The binder covers a mixed surface on its target, a bacterial DUF924 domain-containing protein. Helices present aromatic and other nonpolar side chains, lysines and arginines add positive charge, and a loop running into a helix offers backbone groups for hydrogen bonding.

Target sequence: MADSHPQARQVLDYWFTQLTPKDWFRKSDALDGQLRERFAARLEQALACELWEWRASVGGRLAEILLLDQFARNIHRDTPRAFSGDNLALALSQQAVTLGDLDCLPLAWQPFAIMPWMHSESLRIHEHAEQLFARPGLEHTLRYEHLHADIVRRFGRYPHRNAILGRESTPEEIAFLGQPGSSF

The starting design was a 66-residue minibinder with a long opening loop and two helices: DDDDDDDDDDDRRPRRFANPIDFYFYFRERYQERVAQNPGMSEEEKDRLFDEMFDEAEAEYERANQ

Predicted starting complex, target first:
């Protein structure tokens, strides 16, 4: 796969080669700071839709999705801006799926191309996400998608985002938030 | 709860995962179960537990992929 944009390759190299898998799942102020220092300006370009040239390649599309979906959550942790790229990332992911990108990606990279579907608060999106996550080797990832979908089916949204987004929680959501595993 | 249901000889053998990301979702589930079984842990204690469990699980994963 040719990825002609050098800045998109920098995103992919940092996430998949320089970071370890532990880094992807561990909350780390140090990692958040490193991502902010290196990629905050690039994230702002992505949020302004200025990176359309990246969309010419499988790697460029994935790099833009990573900025909007993953890096934003590190760079803007615990603020509304952490979620501000979610709709654009989802739209890019939908296009990537239509173009057949998943079949062109290394197995370990595939879930990141479709993670925006899991992060959606739309039940209709989750009804289609199960099929996408039912790829070989993603059995536990699919189980995680089922847990996300169950929350959206129950509440129509992710209650753990309410405080960050200034949304008033219902009494049922408050009870749920007191349970283990209510925040992903 | 019967944690031994699927755990006989398989608990002693490292699990194999075709996709590294799926190993980490499996690990996260195990970690969340441990946190749920120990209510009252501080965030620092949870972080320490995460690191200890992750390092042990990663060593097992690497043995399975030799």
């Amino acid at each position: 796969m040719a990825d002609s944009h050098p800045q998109a390759r920098q995103v992919l190299d940092y996430w998949f080669t320089q970071l370890t898998p532990k880094d992807w799942f561990r909350k780390s102020d140090a990692l958040d700071g490193q991502l902010r220092e290196r990629f905050a300006a690039r994230l702002e370009q992505a949020l302004a839709c200025e990176l359309w040239e990246w969309r010419a390649s499988v790697g460029g599309r994935l790099a833009e999705i990573l900025l909007l979906d993953q890096f934003a959550r590190n760079i803007h942790r615990d603020t509304p801006r952490a979620f501000s790229g979610d709709n654009l990332a989802l739209a890019l992911s939908q296009q990537a799926v239509t173009l057949g990108d998943l079949d062109c990606l290394p197995l370990a990279w595939q879930p990141f191309a479709i993670m925006p579907w899991m992060h959606s608060e739309s039940l209709r999106i989750h009804e289609h996400a199960e099929q996408l996550f039912a790829r070989p080797g993603l059995e536990h990832t699919l189980r995680y998608e089922h847990l996300h979908a169950d929350i959206v089916r129950r509440f129509g949204r992710y209650p753990h985002r309410n405080a960050i987004l200034g949304r008033e929680s219902t009494p049922e959501e408050i009870a749920f938030l007191g349970q283990p595993g209510s925040s992903f | 709860d019967d944690d031994d249901d699927d755990d006989d000889d398989d608990d002693r053998r490292p699990r194999r995962f075709a996709n590294p990301i799926d190993f980490y979702f499996y690990f996260r589930e195990r970690y969340q179960e441990r946190v749920a079984q120990n209510p009252g842990m501080s965030e620092e204690e949870k972080d320490r537990l995460f690191d200890e469990m992750f390092d042990e699980a990663e060593a097992e994963y690497e043995r399975a992929n030799q």

All structures and binding effects described here were computed, and none has been tested experimentally.

## Candidate 1: Position 9

Changing aspartate 9 to glutamate left predicted affinity about the same, so the starting design remained the parent sequence, the best so far and the base for further changes. Neither acid made steady contact with the target from this spot in the binder's opening loop.

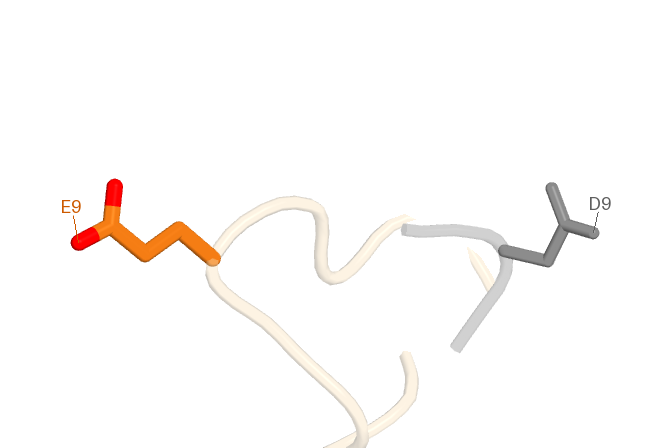
Aspartate 9 to glutamate, with the old side chain gray and the new one orange; target residues, blue in other close-ups, are too distant to appear. The close-ups each come from a single predicted structure, whose polar contacts are dashed; a bond that most other predictions lack is treated as absent in the text.

## Candidate 2: Positions 24 and 28

Tyrosine 24 to methionine and arginine 28 to lysine, both in the first helix, increased predicted affinity and were kept. Tyr24 had rested against the target's Phe25, while flexible Met24 also reached target Pro21 and Lys22. Lys28 lost arginine's hydrogen bond to target Tyr144 but lay against both that ring and target Phe25. Broader nonpolar contact may explain the gain, though neither change was tested alone.

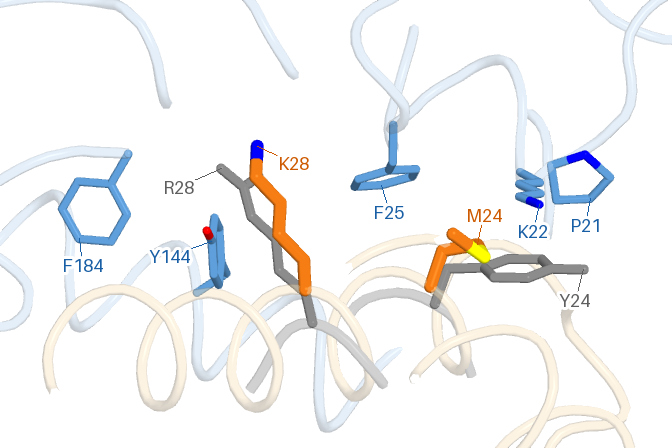
Tyrosine 24 to methionine and arginine 28 to lysine, near target Pro21, Lys22, Phe25 and Tyr144.

## Candidate 3: Position 50

Phenylalanine 50 to tryptophan, in the second helix, scored level with the parent sequence and was not kept. Both rings touched the target's Lys22, Phe25 and Arg26. Tryptophan added a hydrogen bond to the Lys22 backbone, with no evident benefit.

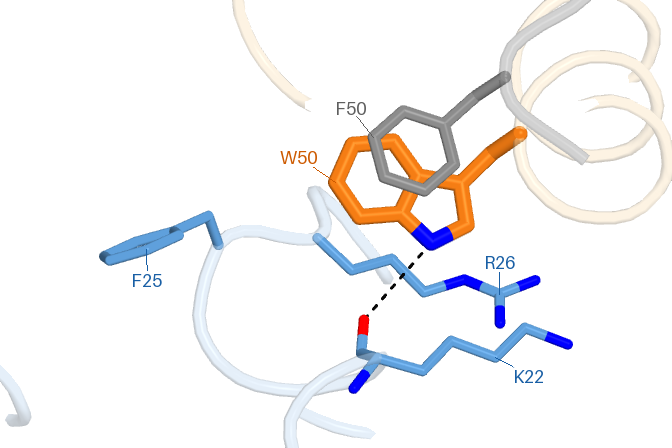
Phenylalanine 50 to tryptophan, beside target Lys22, Phe25 and Arg26.

## Candidate 4: Position 54

With phenylalanine 54 to glutamine, predicted affinity fell, so Phe54 stayed. Glutamine still touched the target's Lys22 and formed hydrogen bonds to its backbone and to target Arg26. Polar groups must shed water to make such bonds, which may have made them a poor trade for a ring against lysine's hydrocarbon stem.

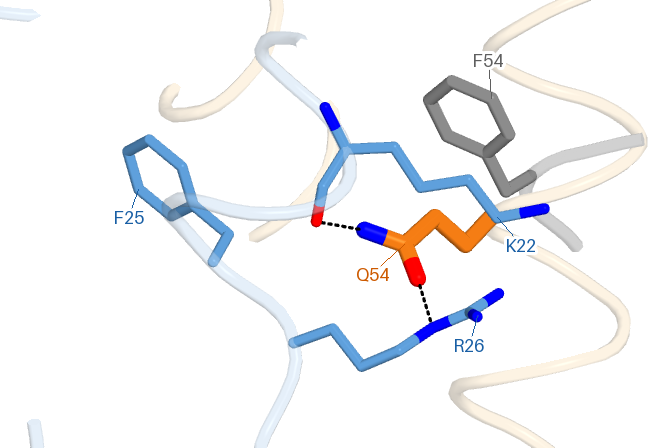
Phenylalanine 54 to glutamine, beside target Lys22, Phe25 and Arg26.

## Candidate 5: Position 47

Aspartate 47 to glutamine, also in the second helix, was predicted to strengthen binding and joined the parent sequence. Aspartate had only grazed the target's Arg26. Glutamine lay along that arginine and hydrogen bonded to it and to the backbone of target Lys27, suggesting that reach was more useful here than negative charge.

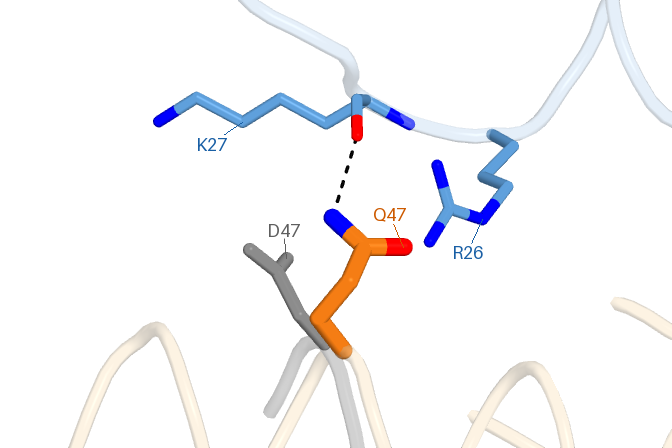
Aspartate 47 to glutamine, with target Arg26 and Lys27.

## Candidate 6: Position 50

Phenylalanine 50 to valine sharply decreased predicted affinity and was dropped. Valine still met the target's Phe25 and Arg26 but no longer reached Lys22. The small, branched side chain probably covered this patch poorly, and valine is also less suited to helices.

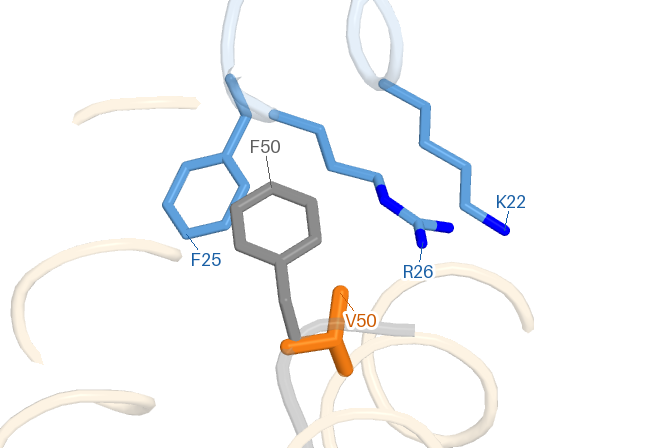
Phenylalanine 50 to valine, with target Lys22, Phe25 and Arg26.

## Candidate 7: Positions 17, 21, 25 and 28

This candidate combined phenylalanine 17 to threonine, isoleucine 21 to valine, phenylalanine 25 to threonine and lysine 28 to tyrosine. It scored above the parent sequence, and all four changes were carried forward.

In the binder's loop, Thr17 gave up contact with target His140. In the first helix, Val21 kept target Pro111 and Phe112 while exchanging target Phe25 for Trp24. The binder's Phe25 had touched the target's Phe25, Met115, His140, Thr141 and Tyr144, of which Thr25 retained only Tyr144. Tyr28 kept target Phe25 but lost Tyr144 and Phe184. Elsewhere, the binder's Gln47 lost its hydrogen bond to target Arg26. These sparser contacts do not readily explain the gain.

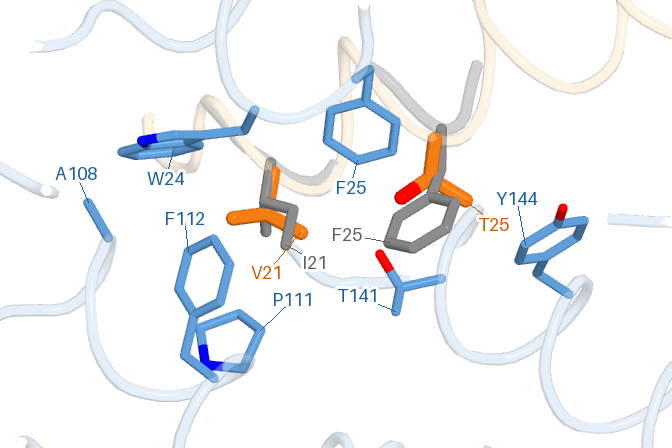
Isoleucine 21 to valine and phenylalanine 25 to threonine, among target Trp24, Phe25, Pro111, Phe112 and Tyr144.

## Candidate 8: Position 25

Changing threonine 25 back to phenylalanine had a negative predicted effect, so threonine stayed. The ring kept contact with target Tyr144 and regained the target's Phe25, Met115 and Thr141. This isolated reversal favored the smaller residue despite its fewer contacts, perhaps because bulk here alters how the helix seats.

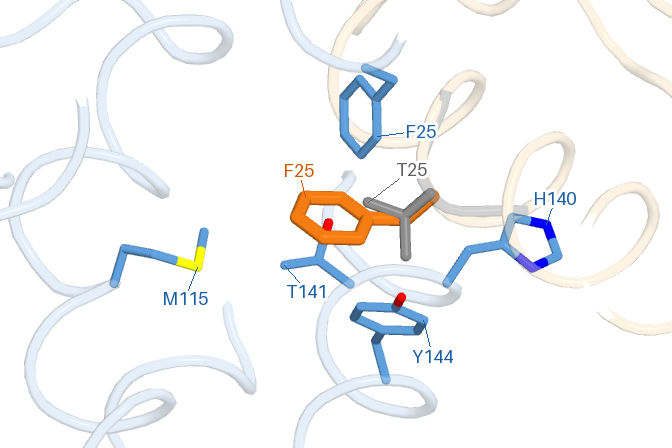
Threonine 25 to phenylalanine, among target Phe25, Met115, His140, Thr141 and Tyr144.

## Candidate 9: Positions 22, 47, 50 and 51

Aspartate 22 to serine, glutamine 47 to tyrosine, phenylalanine 50 to tyrosine and aspartate 51 to alanine together scored far below the parent sequence and were discarded. The binder could not be placed reliably, leaving its new contacts unknown.

In the parent sequence, Asp22 hydrogen bonded to the backbone of target Glu139, His140 and Thr141, at the start of a helix, where exposed amide groups suit a carboxylate. Asp51 formed salt bridges with target Lys22 and Arg26. Losing both acids is a plausible cause, though the tyrosines may have contributed.

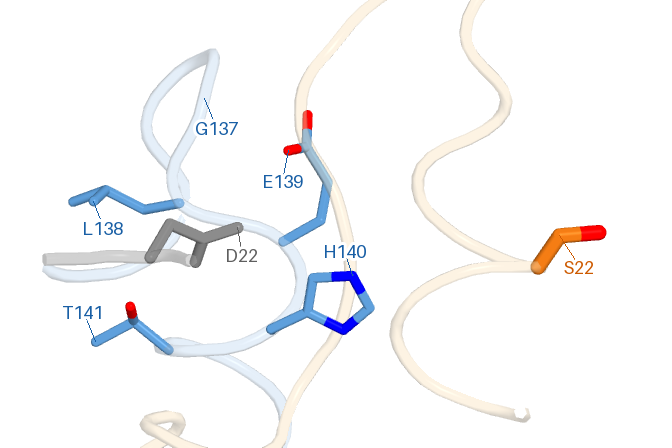
Aspartate 22 to serine, laid onto the parent sequence's pose beside target Gly137 through Thr141.

## Candidate 10: Positions 17, 32, 43 and 50

Threonine 17 to asparagine, glutamine 32 to histidine, glutamate 43 to glutamine and phenylalanine 50 to tryptophan came next. Predicted affinity fell steeply, and none was kept.

Position 17 remained without a steady partner. His32 lost glutamine's hydrogen bond to the target's Ser183 backbone, and neutral Gln43 lost the salt bridge to target Lys27. Trp50 touched only target Arg26. Since tryptophan alone had been tolerated earlier, the lost polar links or the combination seem likelier causes.

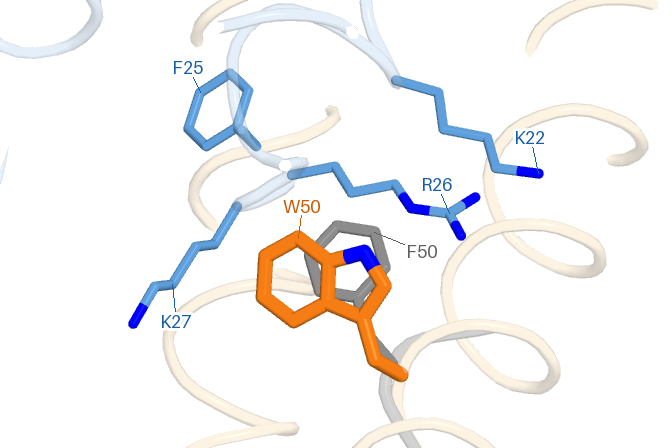
Phenylalanine 50 to tryptophan, near target Lys22, Phe25, Arg26 and Lys27.

## Candidate 11: Positions 20, 24, 25 and 50

Proline 20 to alanine, methionine 24 to tyrosine, threonine 25 to tyrosine and phenylalanine 50 to tyrosine were predicted to weaken binding greatly, so the parent sequence stood.

Ala20 lost target Ala108, and Tyr24 lost target Pro21 and Lys22. Tyr25 reached target His140 and Thr141 as well as Tyr144, restoring bulk where phenylalanine had been unfavorable. Tyr50 traded phenylalanine's packing for a hydrogen bond to the target's Phe25 backbone. Any of these could have contributed.

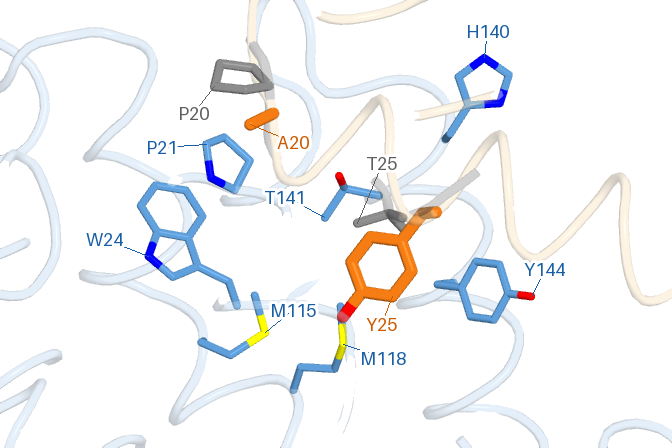
Threonine 25 to tyrosine and proline 20 to alanine, near target Pro21, His140, Thr141 and Tyr144.

## Candidate 12: Positions 19, 20, 43 and 47

With asparagine 19 to valine, proline 20 to alanine, glutamate 43 to aspartate and glutamine 47 to aspartate, predicted affinity decreased sharply, and the set was dropped.

Asn19 had hydrogen bonded to the target's Leu107 backbone and touched Leu138, whereas nonpolar valine found no steady partner. Ala20 again lost target Ala108, and the shorter Asp43 no longer reached target Lys27. Asp47 gained a salt bridge with target Arg26, apparently too little to compensate.

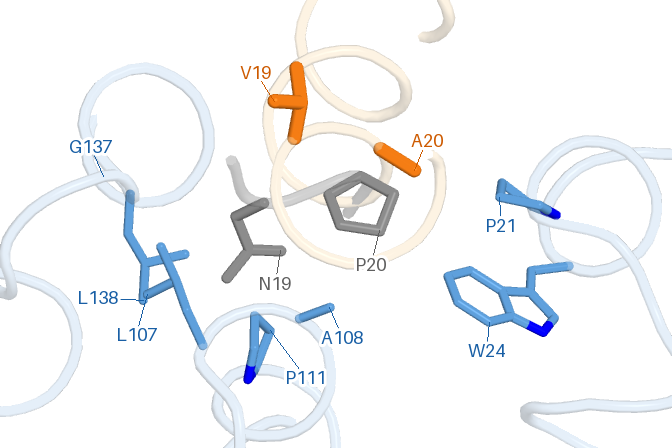
Asparagine 19 to valine and proline 20 to alanine, near target Pro21, Leu107, Ala108 and Leu138.

## Candidate 13: Position 13

Arginine 13 to glutamine had an essentially neutral predicted effect and was not adopted. Neither side chain engaged the target steadily from this part of the loop.

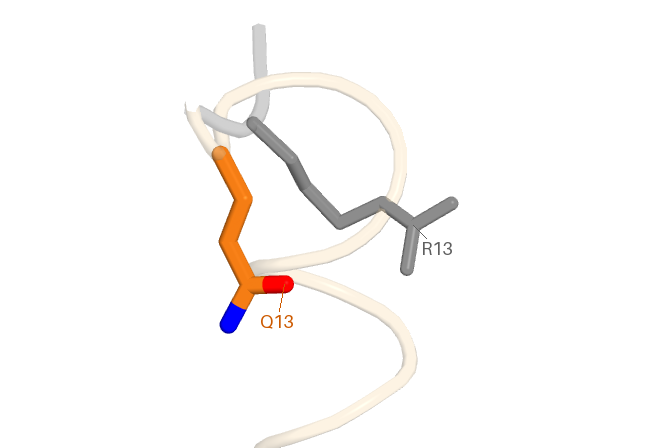
Arginine 13 to glutamine, with no target residue close enough to draw.

## Candidate 14: Positions 15, 19, 22 and 51

Arginine 15 to glutamine, asparagine 19 to aspartate, aspartate 22 to serine and aspartate 51 to lysine had a strongly negative predicted effect and were rejected. No dependable bound arrangement emerged, so any explanation rests on the old contacts.

Arg15 had no steady partner, but Asn19 and Asp22 both bonded to the target's backbone. Lysine at binder position 51 would also face the like charges of target Lys22 and Arg26.

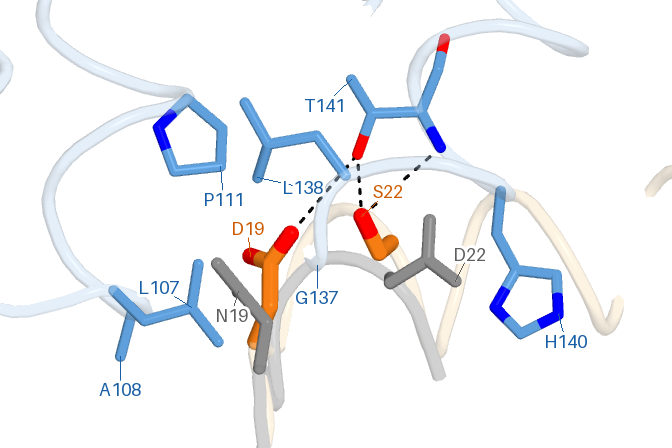
Aspartate 22 to serine and asparagine 19 to aspartate, with target Leu107, Leu138, His140 and Thr141.

## Candidate 15: Position 28

Tyrosine 28 to lysine scored below the parent sequence, so tyrosine stayed. Both side chains touched the target's Phe25. An aromatic partner may suit that ring better, although the contacts alone do not settle it.

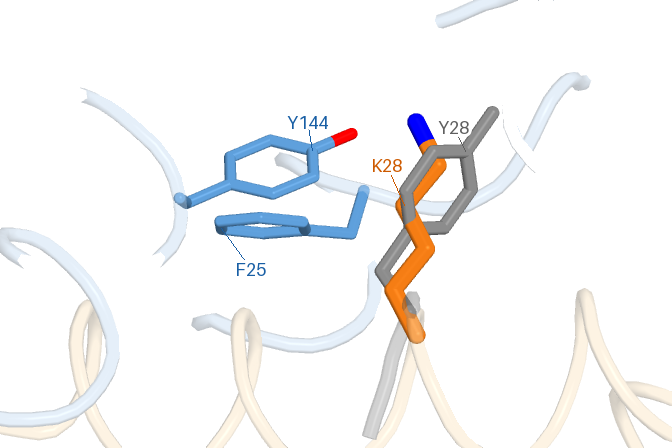
Tyrosine 28 to lysine, beside target Phe25 and Tyr144.

## What this target wants

Candidate 7 was the best design overall, with predicted affinity far above the start. It carried Thr17, Val21, Met24, Thr25, Tyr28 and Gln47 as its new residues.

Final sequence: DDDDDDDDDDDRRPRRTANPVDFMTYFYERYQERVAQNPGMSEEEKQRLFDEMFDEAEAEYERANQ

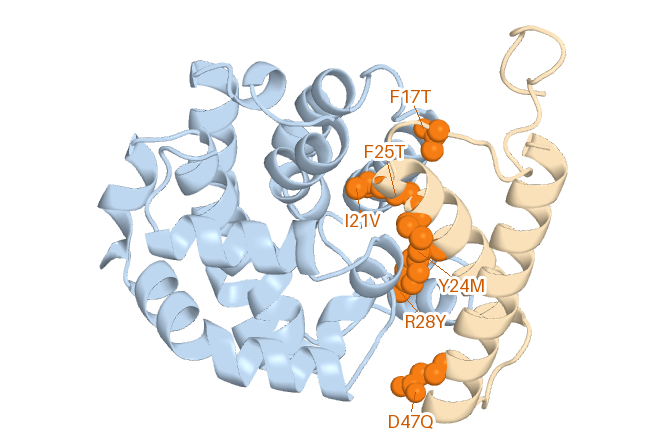
The final complex, with the target pale blue, the binder pale orange and side chains that differ from the start as orange spheres.

Where the binder's first helix begins, the predictions favor Asn19 and Asp22 for hydrogen bonds to the target's backbone, with Pro20 and Val21 on the neighboring nonpolar surface. On the second helix, they favor acids at 43 and 51 that reach the target's Lys27, Lys22 and Arg26. All these preferences are inferred from grouped changes, as is that for flexible Met24.

Single changes give clearer support to aromatic rings at binder positions 28, 50 and 54, covering the target's Lys22, Phe25 and Arg26. They also favor small threonine over phenylalanine at 25, and glutamine over aspartate at 47. The changes at loop positions 9 and 13 made little difference.

The predictions argue against shrinking the ring at 50, replacing the one at 54 with a polar side chain, adding bulk at 25, or removing the acids at 22 and 51 together. Extra contacts or hydrogen bonds did not by themselves ensure higher predicted affinity.